# Side-chain substitutions at a nanobody interface with PilT

A loop proline, lying beside two helical phenylalanines, marked the modelled nanobody site on the twitching motility protein PilT from Cyanophyceae. Nothing was measured in a laboratory: the structures were predicted, and each effect was judged from the model's score for the interface.

Target sequence: MYILNTDILLDVLKGNKQAIAWFSTLTEVPMITYTVFQELMEIVRNQEQVHQMFQFIAPLPIIWPTREESAKASAYYPQCLSYGLGSIDAEIAVCAIERSATLCTLNVKKYQVIPNLKVIKPYGRSVKEKTA

Starting nanobody sequence: QVQLQESGGGLVQAGGSLRLSCAASGSISSSYITTWYRQAPGKQREWVATMLGGGTTYYASSVEGRFTLSRDNAKNTVYLQMNSLKPEDTAVYYCNLLDRYGIYWGQGTQVTVSS

Numbering ran sequentially along each chain and followed no antibody scheme. Every substitution was made in the binder, on the running best, and was compared with that design.

## CDR1 and CDR2 against the target helices

The first trial put threonine in place of Gly54, a CDR2 residue that only grazed target Gln55 and Phe56. The predicted effect was negative, and glycine stayed. The variant could not be placed confidently on the target, so no contacts were available to explain the result.

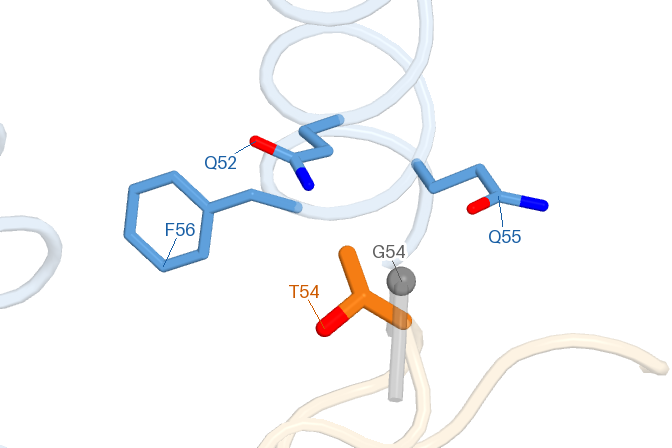
Threonine (orange) in place of binder Gly54 (gray), with target Gln52, Gln55 and Phe56 (blue). Throughout, dashed lines are the polar contacts of just the one model drawn; the description keeps to bonds found in a majority of the models.

Next came isoleucine in place of Thr35, which lay in CDR1, packing against target Ser24 and hydrogen-bonding to it. This variant was inferior by the score and was dropped. Isoleucine kept the packing but lacked the bonding hydroxyl, a loss that apparently outweighed a new backbone hydrogen bond between binder Arg100 and target Pro59.

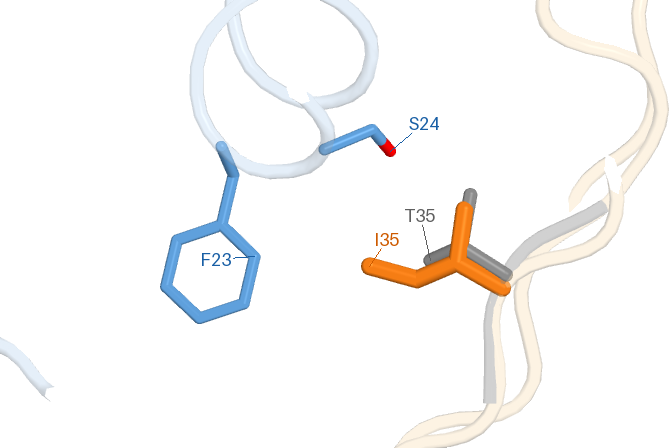
Isoleucine in place of binder Thr35, with target Phe23 and Ser24.

Tyrosine was tried in place of Gly53, a CDR2 residue in marginal contact with target Gln55. The predicted effect was neutral, leaving the running best unchanged. The ring packed against target Gln55 and Ala58, but binder Ser31 lost its hydrogen bonds to that glutamine, and the changes may have cancelled.

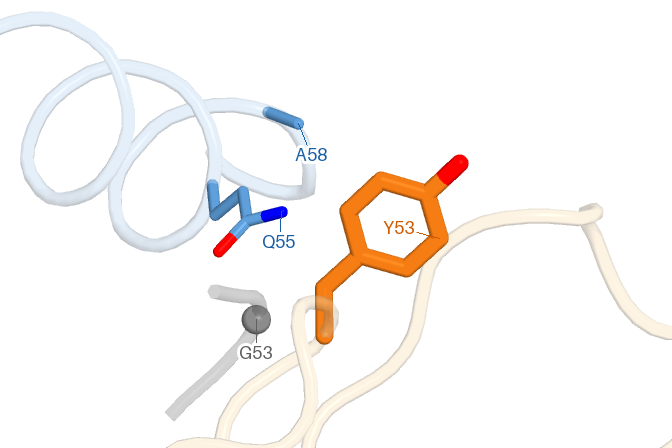
Tyrosine in place of binder Gly53, with target Gln55 and Ala58.

## CDR2 and CDR3 around the target loops

The fourth trial introduced lysine in place of Tyr58. This CDR2 tyrosine hydrogen-bonded to the backbone of target Leu13 and rested on target Lys14, Gly15 and Ile20. The predicted effect was strongly negative, and tyrosine was retained. No reliable complex emerged; a flexible, charged chain probably could not reproduce the ring's flat surface and positioned hydroxyl.

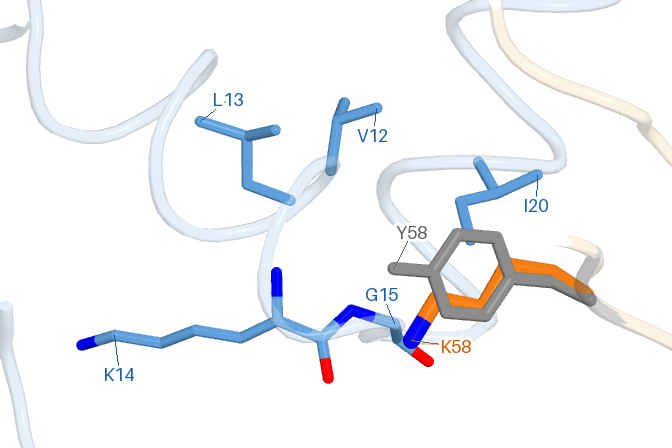
Lysine in place of binder Tyr58, overlaid on the earlier design's pose, with target Leu13, Lys14, Gly15 and Ile20.

In CDR3, phenylalanine went in place of Leu98, which sat against target Phe23, Val29 and Pro59. By the score the variant was far inferior, and it was discarded. Its placement was uncertain, but the ring may have been too bulky for this nonpolar patch.

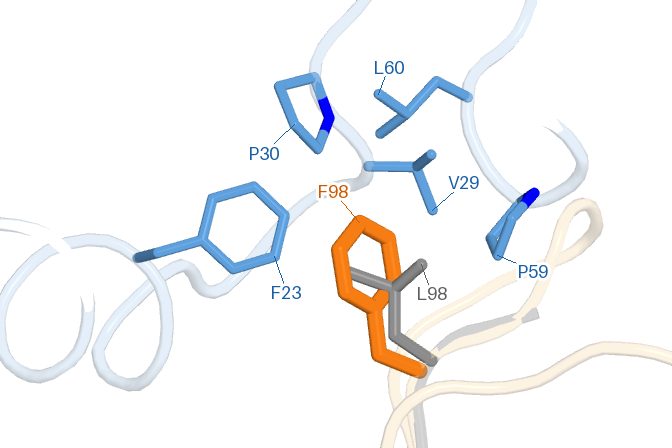
Phenylalanine in place of binder Leu98, with target Phe23, Val29 and Pro59.

Glutamine in place of Tyr58 again altered the residue bonded to target Leu13. The predicted effect was negative, so tyrosine remained. The model found no dependable arrangement. Since glutamine can also form hydrogen bonds, the result suggested that polarity alone did not replace the aromatic ring.

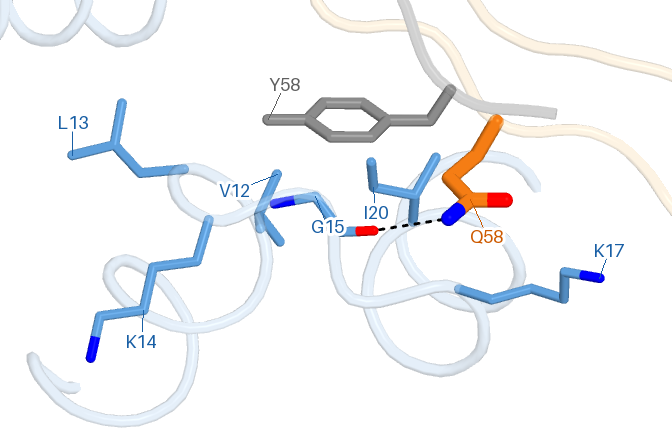
Glutamine in place of binder Tyr58, with target Leu13, Lys14, Gly15 and Ile20.

Isoleucine was then put in place of Leu98, at the contact with target Phe23, Val29 and Pro59. It proved far inferior by the score and was not kept. The complex was not confidently modelled. Isoleucine matches leucine in size but branches nearer the backbone, so both trials here pointed to a need for leucine's particular shape.

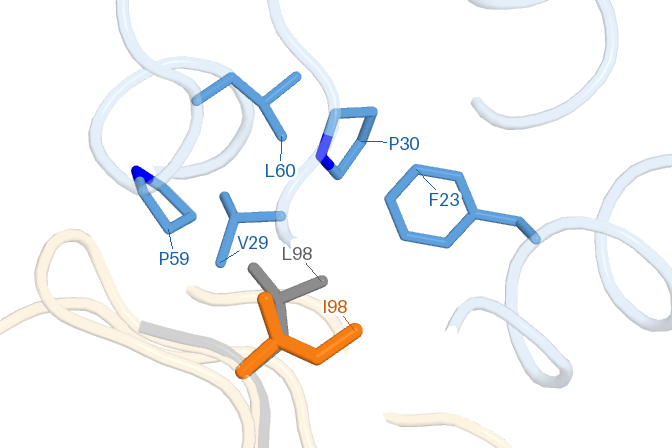
Isoleucine in place of binder Leu98, overlaid on the earlier design's pose, with target Phe23, Val29 and Pro59.

The eighth trial used methionine in place of Ile103, a CDR3 residue lying along the target loop from Leu26 to Val29. Its predicted effect was negative, and isoleucine stayed. The docking was unresolved; a longer, more flexible side chain perhaps fitted this loop less well than a compact, branched one.

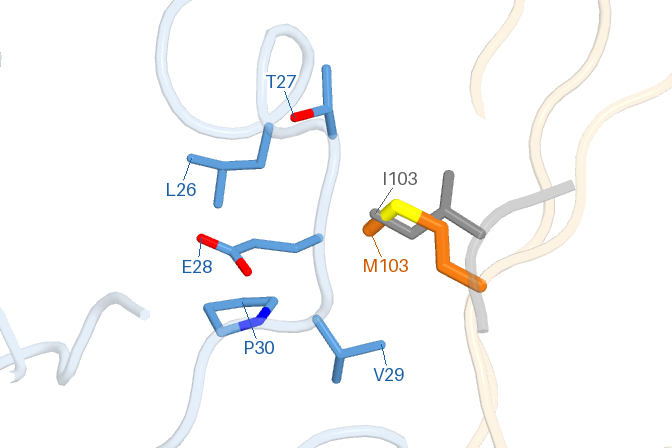
Methionine in place of binder Ile103, with target Leu26, Thr27, Glu28 and Val29.

## Hydrogen-bond partners of target Ser24 and Leu13

Leucine in place of Thr35 revisited the CDR1 partner of target Ser24. The substitution had a strongly negative predicted effect and was set aside. No trustworthy contacts could be read, but both nonpolar replacements removed the hydroxyl and added bulk, suggesting that the position suited a small polar residue.

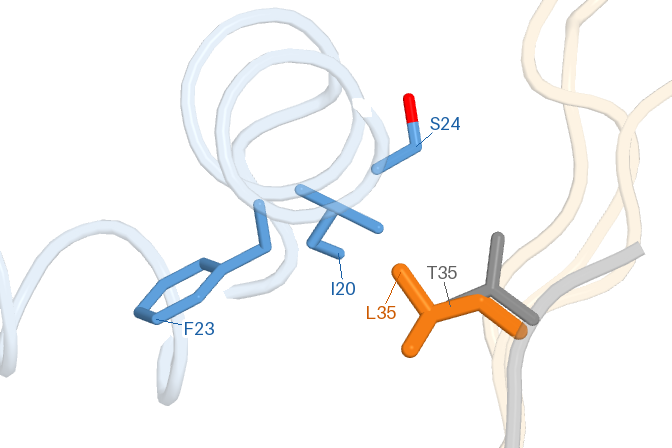
Leucine in place of binder Thr35, with target Ile20, Phe23 and Ser24.

Isoleucine followed in place of Tyr58, whose side chain reached target Leu13 and covered target Lys14, Gly15 and Ile20. The result was far inferior by the score, and the starting design remained the running best. The binder's position was again uncertain. Hydrophobicity alone seemed insufficient to replace a ring bearing a hydroxyl.

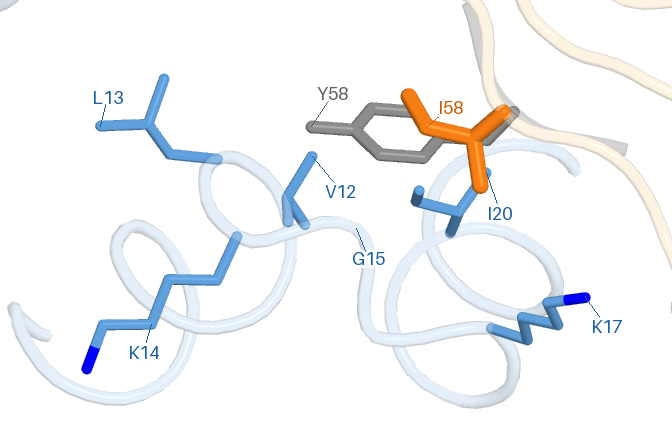
Isoleucine in place of binder Tyr58, with target Leu13, Lys14, Gly15 and Ile20.

## The surface surrounding target Pro59

The next trial put isoleucine in place of Arg100, a CDR3 residue resting on target Pro59. The predicted effect was positive, and this variant became the running best. Binder Ile100 packed against target Pro59 and Pro61 and formed a backbone-to-backbone hydrogen bond with the former. A compact nonpolar side chain probably suited the proline rings better than a long, charged one.

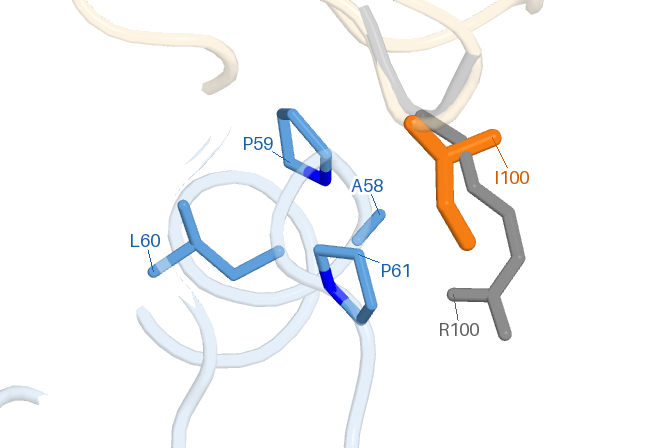
Isoleucine in place of binder Arg100, with target Ala58, Pro59, Leu60 and Pro61.

On this background, threonine was tried again in place of Gly54, which now only brushed target Gln55. The variant was about level by the score and was not carried forward. Threonine packed against target Gln52, Gln55 and Phe56 without evident benefit. The contrast with the first trial suggested that its effect depended on the rest of the binder.

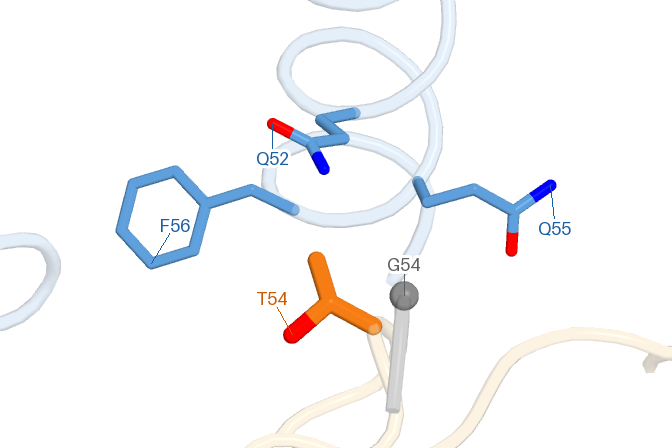
Threonine in place of binder Gly54, with target Gln52, Gln55 and Phe56.

Valine in place of Ile103 shortened the side chain along target Leu26 to Val29. The predicted effect was neutral, and isoleucine was kept. Valine no longer reached target Leu26, and binder Leu98 lost its packing with target Val29. Preserving the branched shape may explain why valine was tolerated where methionine was not.

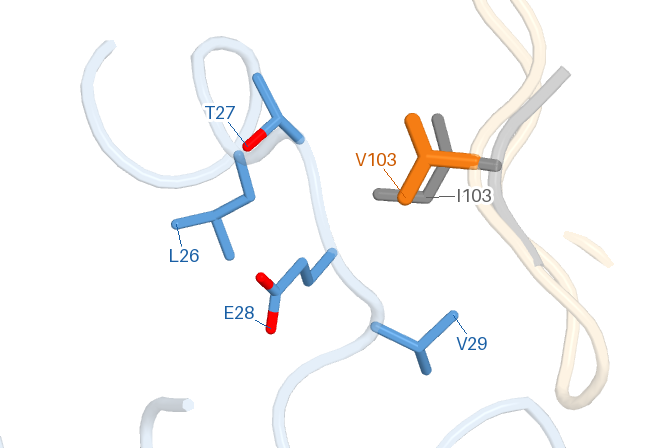
Valine in place of binder Ile103, with target Leu26, Thr27, Glu28 and Val29.

Tyrosine then went in place of Asp99, a CDR3 residue that scarcely met target Val29 and Pro59. By the score little changed, so aspartate stayed. Tyrosine made equally slight contact, suggesting that this position contributed little to the interface.

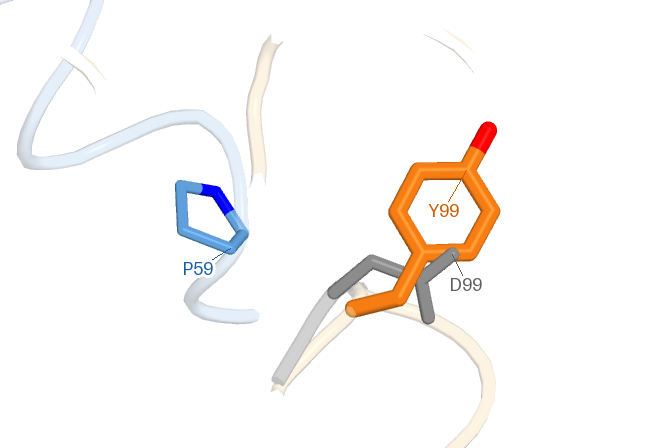
Tyrosine in place of binder Asp99, with target Pro59.

In CDR1, phenylalanine was put in place of Ile33, which in the running best contacted target Phe23 and Pro59. The variant was superior by the score and became the running best. The ring kept those contacts and reached target Phe56, while binder Tyr58 regained packing against target Lys14. The larger aromatic surface probably filled the space by the target phenylalanines more completely.

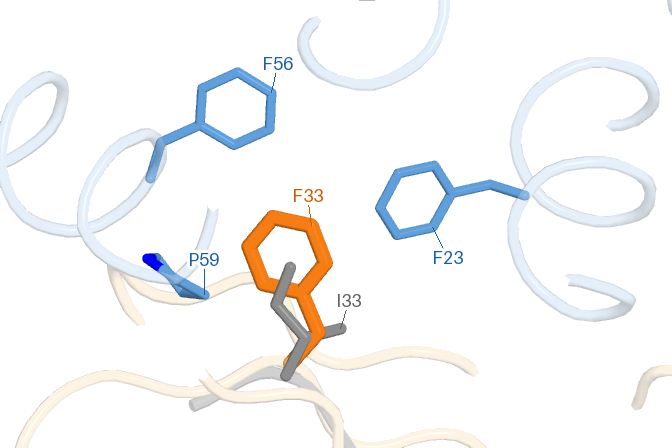
Phenylalanine in place of binder Ile33, with target Phe23, Phe56 and Pro59.

Proline was introduced in place of Gly53, then only lightly touching target Gln55 and Phe56. The predicted effect was strongly positive, and the substitution was kept. Proline packed against target Gln55, Phe56 and Pro59. Binder Ser31 lost its hydrogen bond to the target Gln55 backbone, and binder Leu52 and Leu98 lost packing with target Val12 and Pro59, respectively. Unlike tyrosine, proline may have stiffened CDR2 while fitting closely against the nonpolar patch.

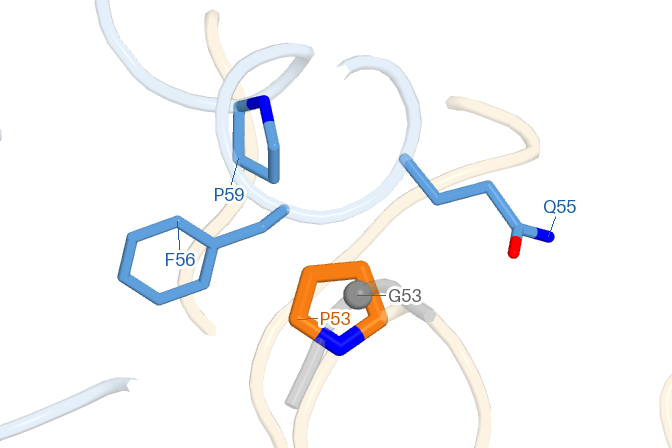
Proline in place of binder Gly53, with target Gln55, Phe56 and Pro59.

## The whole interface

The overall best design carried Phe33, Pro53 and Ile100. It was far superior to the start by the score, and its interface was predicted with confidence.

Final nanobody sequence: QVQLQESGGGLVQAGGSLRLSCAASGSISSSYFTTWYRQAPGKQREWVATMLPGGTTYYASSVEGRFTLSRDNAKNTVYLQMNSLKPEDTAVYYCNLLDIYGIYWGQGTQVTVSS

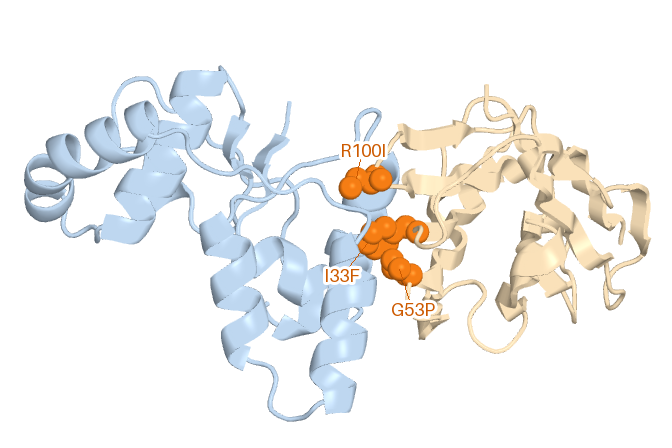
The final complex, with the target pale blue, the binder pale orange and the side chains that differ from the start as orange spheres.

The predictions favored close nonpolar packing around target Phe23, Phe56, Pro59 and Pro61. In the binder, this meant an aromatic ring at position 33, proline at 53, leucine at 98 and a compact hydrophobic residue at 100. They also favored binder Tyr58 against the target Leu13 backbone, the small polar Thr35 opposite target Ser24, and isoleucine or valine at binder position 103. In the framework, Trp47 packed against target Lys17, Ile20 and Ala21, and Glu64 formed a salt bridge with that lysine, although neither binder residue was varied.

The predictions disfavored removing the tyrosine at binder position 58, placing larger nonpolar residues at 35, reshaping the leucine at 98 and using methionine at 103. Added contacts alone, as with tyrosine at 53 or threonine at 54, did not improve predicted binding.